# Tuning a nanobody against a SnoaL-like protein

The target, a SnoaL-like domain-containing protein from Actinomycetes: MAELLGTTSAAVNSMLQRARAQLSELTTSADDVLEPDDPCRRDLLDRYVAAFENADLTTLMHLLTDDAVCELPPDPAPLVGREAIVRFMATECPAFGTCSMDRVSYQGMPAFATYLRAEDGTEHAYSVEALKVTKSGISRIVSHQNPALFDELGLPRVR

The starting binder, a 125-residue nanobody: DVQLVESGGGLVQPGGSLRLSCAASGRTFSDLHMGWFRQAPGKAREFVVAIAKAGVTNDAVSLEGRFTISRDNAKNTVYLQINSLRPEDTAVYYCASQEAKPGKNDIRNMEGGYWGQGTLVTVSS

A model of the two together, with the target as the first chain:
Amino acid sequence: MAELLGTTSAAVNSMLQRARAQLSELTTSADDVLEPDDPCRRDLLDRYVAAFENADLTTLMHLLTDDAVCELPPDPAPLVGREAIVRFMATECPAFGTCSMDRVSYQGMPAFATYLRAEDGTEHAYSVEALKVTKSGISRIVSHQNPALFDELGLPRVR
Amino acid sequence: DVQLVESGGGLVQPGGSLRLSCAASGRTFSDLHMGWFRQAPGKAREFVVAIAKAGVTNDAVSLEGRFTISRDNAKNTVYLQINSLRPEDTAVYYCASQEAKPGKNDIRNMEGGYWGQGTLVTVSS
Repeated sequence: MAELLGTTSAAVNSMLQRARAQLSELTTSADDVLEPDDPCRRDLLDRYVAAFENADLTTLMHLLTDDAVCELPPDPAPLVGREAIVRFMATECPAFGTCSMDRVSYQGMPAFATYLRAEDGTEHAYSVEALKVTKSGISRIVSHQNPALFDELGLPRVR
Repeated sequence: DVQLVESGGGLVQPGGSLRLSCAASGRTFSDLHMGWFRQAPGKAREFVVAIAKAGVTNDAVSLEGRFTISRDNAKNTVYLQINSLRPEDTAVYYCASQEAKPGKNDIRNMEGGYWGQGTLVTVSS
């Protein structure tokens, strides 16, 4: 048990260190303000889904703002900073790299309904993630790990 | 058991806007998921946008946010606002509904649901 957890943590830390190095080599300059309904916003959301479904830590680091916050209600302690969020995704999220995500709108915000794939090939409702998207990237994620929310979305719990 | 009547279709110019309405009767409207589908000439019917009974919306990614659904539970009516109309939006638009049932909802398909007769939208100069 401890050896497997230690090995997993070391692998994740190595990937995050490489992502940090890539980010520090990049110079980004965003002089222009983009409208919230800009096609670039939709492209960013599509890239987020692909990165999450494929466990692409480097891309996720690029898509989140430096000061991004992830809330996990009902847990009162948010994850603060993109590195903390991506580390959590890689080490604690069973959906990371093994899910299907549907694009939805939740409370007027872009959101994703996330399904976990079972061994028999069926998909089971897992979570709903609402996102705040800025021209600089995703600045806030609220992850509702409550399959009953899929009823509110009008989506099947098993498919 | 649920009757759906669409209205508001017609001839519009490219770049214009149109609002469709769908009046529902026969069941408690606030317990229904509502949605819009369309069928262009020679094509399969496709999902456009839906609104769950709780007000959460779900739209087709390919339509790039030009289609907005809303509901008015006091009037038992759902609306479809179509902006920046293009000739390829020409289609018969169908209102659909599904009773909300825990664990059995599927608003992107409305399987086992109720359908209106459709209203024609033509986008032409």

The site centred on the target's Asp151 to Pro156, where a helix runs into a loop, along with a strand from Asp102 to Tyr106 and the helical Arg42. The nanobody's CDR2 met the strand and Leu153, while CDR1 and CDR3 gathered around Gly154. Residues are numbered sequentially along each chain, without an antibody numbering scheme.

All structures and binding changes here were computed by a model, and none was measured. Each step was compared with the reference, the best design up to that point.

## Step 1: N58L + I107V

The binder's Asn58, in CDR2, only grazed the target's Arg103, Val104 and Leu155. Its Ile107, in CDR3, lay against Gly154 and shared a backbone hydrogen bond with it.

Computed binding went up, and the double mutant became the reference. Leu58 packed against Val104 and Leu155, while Val107 kept the isoleucine's contacts. Elsewhere, the binder's Pro102 settled on Asp151, its Arg108 formed a salt bridge with Asp102 near the like-charged Arg159, and its Asp106 lost a backbone bond to Gly154. Leucine plausibly suited its greasy neighbours, but neither mutation was tested alone.

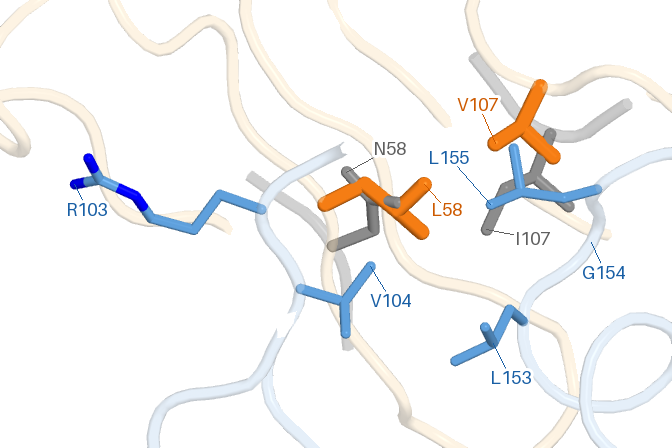
N58L + I107V beside the target's Val104, Gly154 and Leu155, with old side chains gray, new ones orange and target residues blue. The close-ups each come from a single predicted structure, whose polar contacts are dashed; some don't hold up in repeat predictions, and the text doesn't count them.

## Step 2: D59N + R108P

Both original residues made salt bridges, the binder's Asp59 with the target's Arg42 and its Arg108 with Asp102.

The pair was predicted to impair binding severely, and the model could not place the variant reliably. Both charges were gone, and proline also restricts the backbone, so several causes were possible.

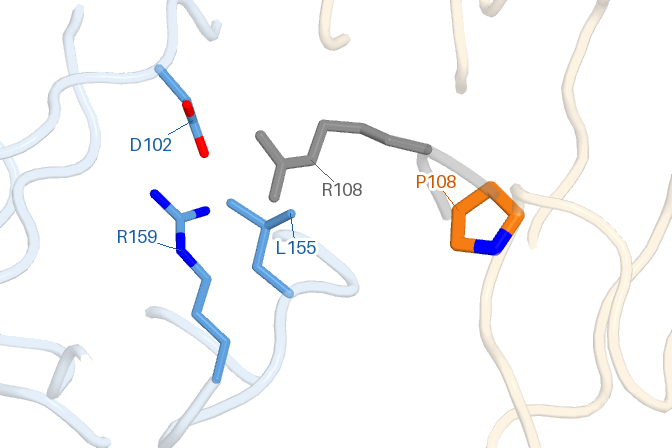
R108P overlaid on the earlier pose, near the target's Asp102, Leu155 and Arg159.

## Step 3: L58V

The binder's Leu58 rested on the target's Val104 and Leu155.

Computed binding held about level, so leucine stayed. Valine kept the contact with Val104 but no longer packed on Leu155, suggesting that a smaller hydrophobic residue was enough.

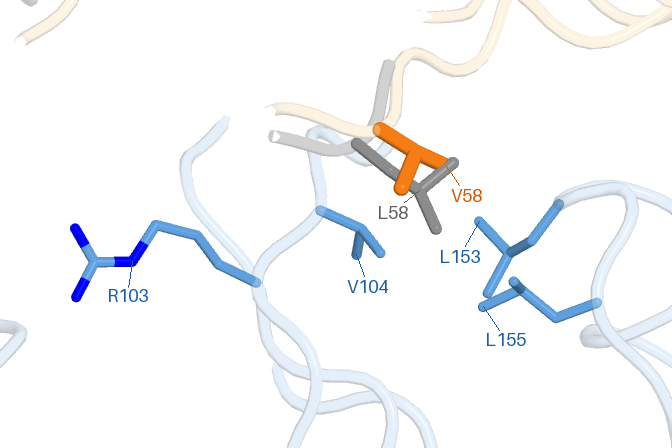
L58V with the target's Arg103, Val104, Leu153 and Leu155.

## Step 4: L58E

The same leucine, against Val104 and Leu155, now became glutamate.

Computed binding dropped sharply, leaving no trustworthy pose. A charge pressed against hydrophobic side chains gives up water for little return, which may explain why glutamate fared so differently from valine.

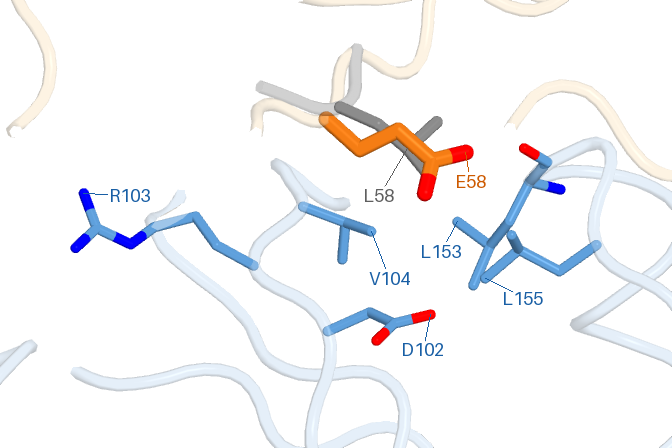
L58E among the target's Asp102, Arg103, Val104, Leu153 and Leu155.

## Step 5: H33L

In CDR1, the binder's His33 lay against the target's Gly154.

Leucine was predicted to impair binding. It only brushed Gly154, and the binder's Thr57 lost a hydrogen bond to Ser105. Glycine leaves the backbone exposed, and a flat ring may cover that surface better than a branched chain.

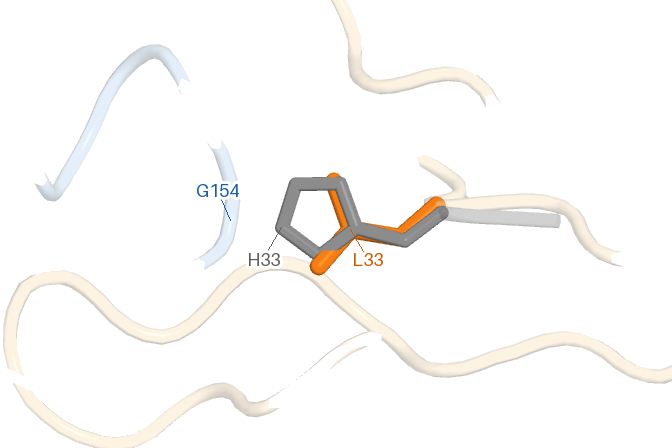
H33L next to the target's Gly154.

## Step 6: V107E

The binder's Val107 packed on the target's Gly154 and hydrogen-bonded to it, backbone to backbone.

With glutamate, computed binding fell steeply and no dependable pose emerged. In principle glutamate can make the same backbone bond, so the likelier trouble was a long, charged side chain in a close-fitting spot.

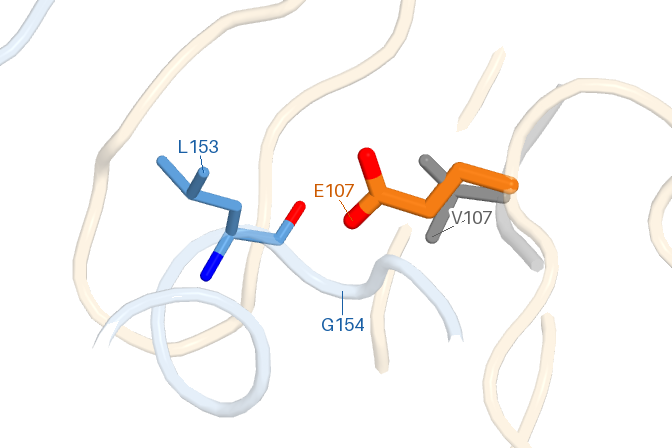
V107E overlaid on the earlier pose, beside the target's Leu153 and Gly154.

## Step 7: V56T

Val56, in the binder's CDR2, leaned on the target's Leu153.

Computed binding was essentially unchanged, and valine was retained. Threonine has nearly the same shape and still packed on Leu153, so this position seemed able to accommodate a hydroxyl.

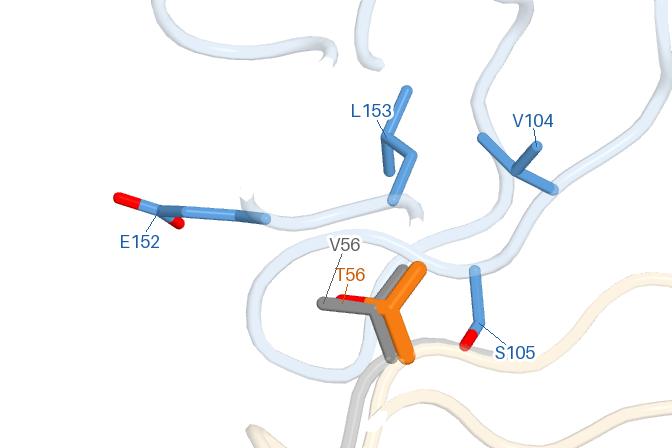
V56T with the target's Val104, Ser105, Glu152 and Leu153.

## Step 8: N109T

The binder's Asn109, in CDR3, had no lasting contact with the target.

Threonine was predicted to improve binding and joined the reference. It made no steady contact either, so the contacts did not explain the gain. An effect on the loop's shape was one possibility.

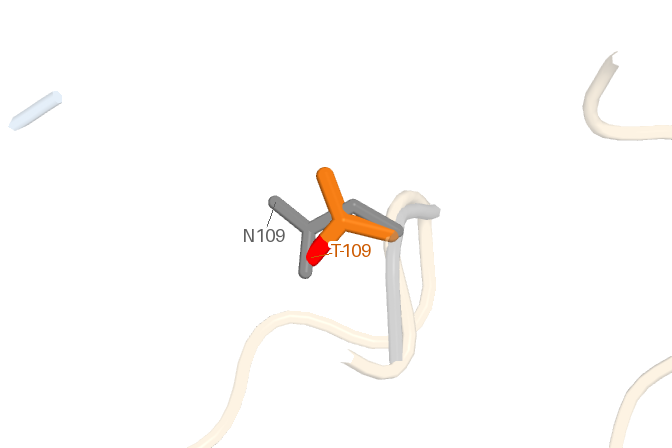
N109T with the old binder overlaid on the new pose, and no target residue near enough to draw.

## Step 9: D59Y + V107G

The binder's Asp59 paired with the target's Arg42, and its Val107 sat on Gly154.

Computed binding went far down, and the model found no convincing arrangement. Tyrosine removed a charge, while glycine removed a packing side chain and probably loosened CDR3. Their shares of the loss could not be separated.

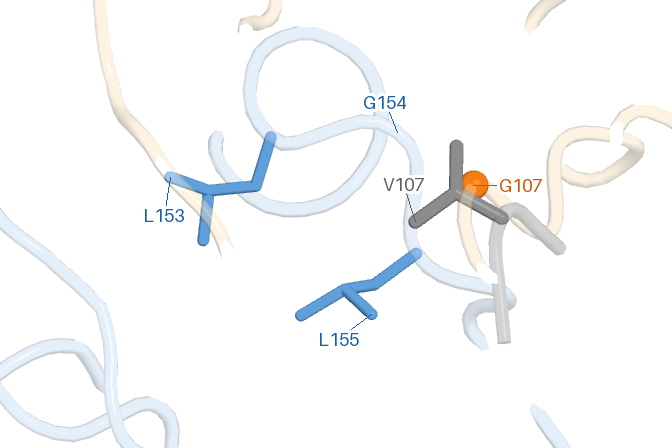
V107G near the target's Leu153, Gly154 and Leu155.

## Step 10: D59L

This time the binder's Asp59, the partner of Arg42, was changed alone.

Computed binding went down. Leu59 made only glancing contact with the target's Arg103. The binder's Val61 gained packing on Arg103, and its Glu64 formed salt bridges with Arg41 and Arg103, but these apparently did not make up for the lost pairing.

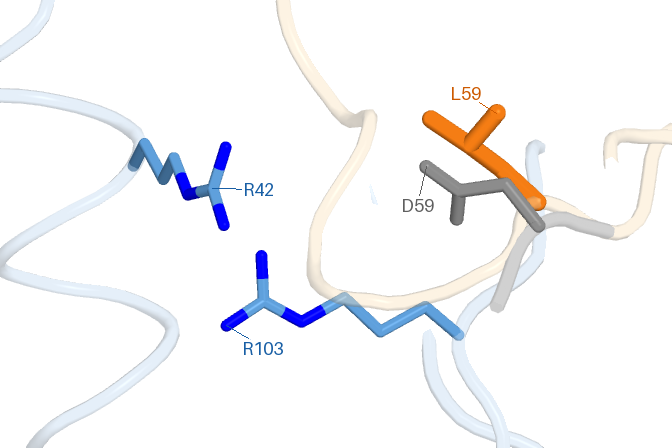
D59L with the target's Arg42 and Arg103.

## Step 11: V107R

The binder's Val107, held against Gly154, was exchanged for arginine.

The swap was predicted to impair binding heavily, with no reliable pose. Since both charges had now fared badly here, the position probably needed a compact, nonpolar side chain.

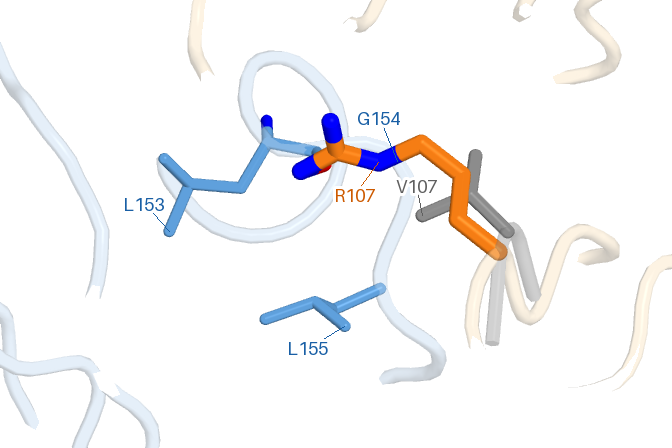
V107R beside the target's Leu153, Gly154 and Leu155.

## Step 12: H33S

The binder's His33, which covered Gly154, was shortened to serine.

Computed binding declined, and Ser33 kept no steady contact with the target. Neither a small polar residue nor the larger leucine had replaced histidine, consistent with a need for the ring's reach and shape.

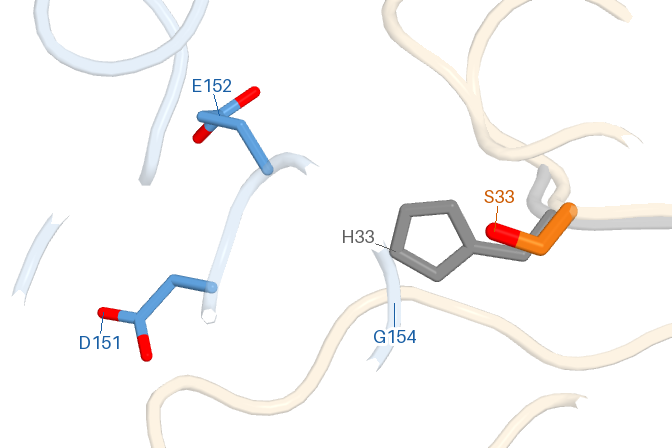
H33S near the target's Asp151, Glu152 and Gly154.

## Step 13: D59N

The binder's Asp59, bridged to Arg42, became its uncharged look-alike.

Asparagine was predicted to impair binding. It lost the salt bridge and merely skimmed the target's Arg103 and Ser105. Together with D59L, this pointed to the negative charge as the useful feature. The loss was milder than in step 2, hinting that R108P had added damage there, although the reference had since changed.

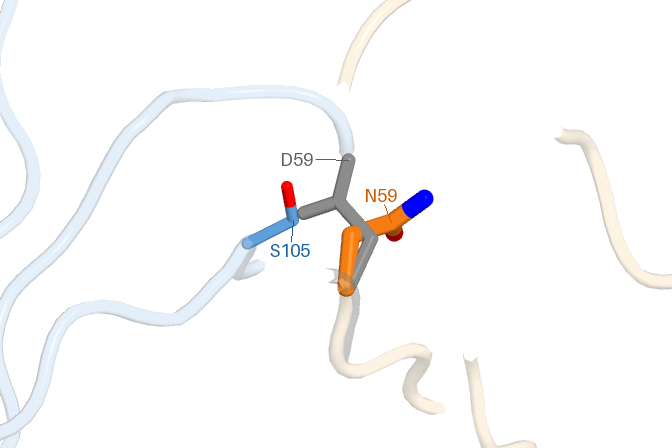
D59N with the old binder overlaid on the new pose, beside the target's Ser105.

## Step 14: R108K

The binder's Arg108 packed against the target's Asp102 and Leu155, forming a salt bridge with the former while lying close to the positive Arg159.

Computed binding rose, and lysine was carried forward. Lys108 kept all of these relationships, so the contacts offered no clear reason. Its smaller charged tip may have fitted more easily beside Arg159.

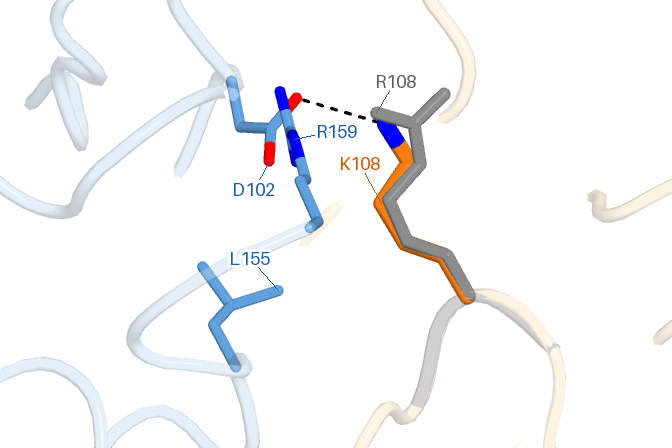
R108K with the target's Asp102, Leu155 and Arg159.

## Step 15: D106Y

Asp106, in the binder's CDR3, rested against the target's Pro156.

Tyrosine sent computed binding sharply down, and the pose became uncertain. Aromatic rings often stack well on proline, but this one may have been too bulky, or the aspartate may have helped shape the loop.

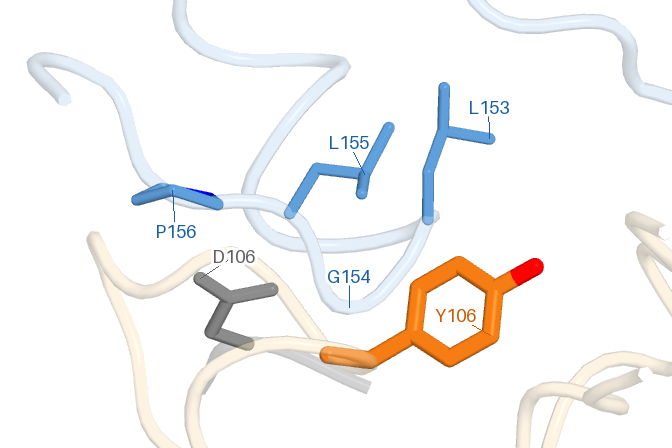
D106Y overlaid on the earlier pose, near the target's Leu153, Gly154, Leu155 and Pro156.

## Step 16: A52V + N105K

The binder's Ala52 packed on the target's Leu153, and its Asn105 on Gly154.

Together the mutations were predicted to impair binding greatly. Val52 still met Leu153, but Lys105 only grazed Gly154, Leu155 and Pro156. The binder's His33 also lost its packing on Gly154, and its Pro102 came away from Asp151. Added bulk may have pushed the loops apart, though either mutation could have been responsible.

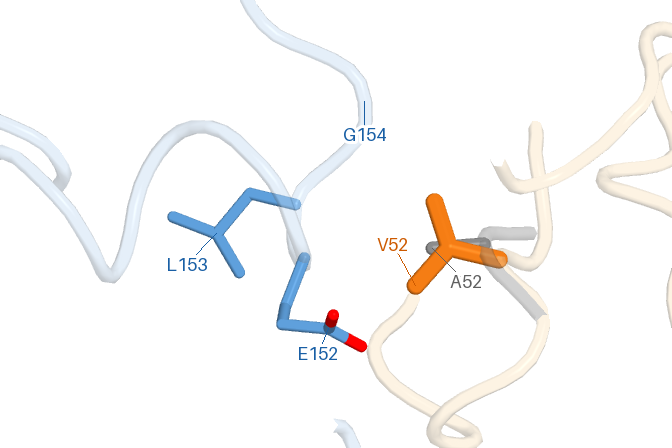
A52V beside the target's Glu152, Leu153 and Gly154.

## The resulting design

The best design came from step 14 and carried N58L + I107V + R108K + N109T. Its computed binding was far above that of the start, and its interface was modelled with confidence.

Its sequence: DVQLVESGGGLVQPGGSLRLSCAASGRTFSDLHMGWFRQAPGKAREFVVAIAKAGVTLDAVSLEGRFTISRDNAKNTVYLQINSLRPEDTAVYYCASQEAKPGKNDVKTMEGGYWGQGTLVTVSS

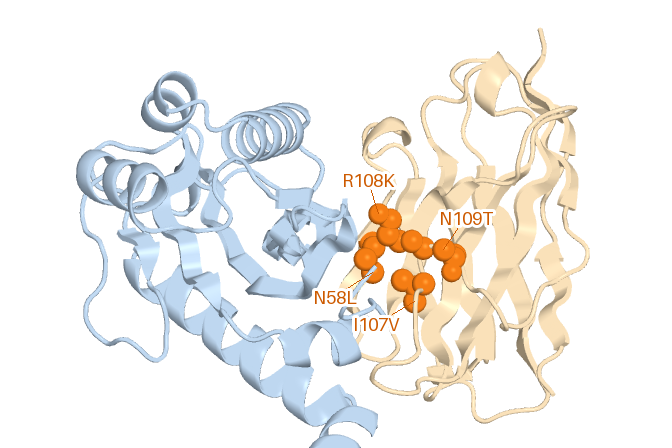
The final complex, with the target pale blue, the binder pale orange and side chains that differ from the start shown as orange spheres.

## What this target wants

The predictions favored close cover of the target's Leu153 to Pro156. On the binder, that meant histidine at 33 and a compact hydrophobic residue at 107 against Gly154, with Ala52, Asn105 and Asp106 left in place.

Along the target's strand, the binder's Thr57 hydrogen-bonded to Ser105, position 58 did best with leucine or valine against Val104, and 56 accepted valine or threonine. The favored charges were aspartate at 59, facing Arg42, and lysine at 108, facing Asp102. Threonine was preferred at 109 despite making no steady contact.

The predictions argued against glutamate at 58, either charge at 107, a neutral residue at 59, leucine or serine at 33, and tyrosine at 106. R108P, V107G, D59Y, A52V and N105K appeared only in pairs that scored poorly, so they remain suspect but individually untested.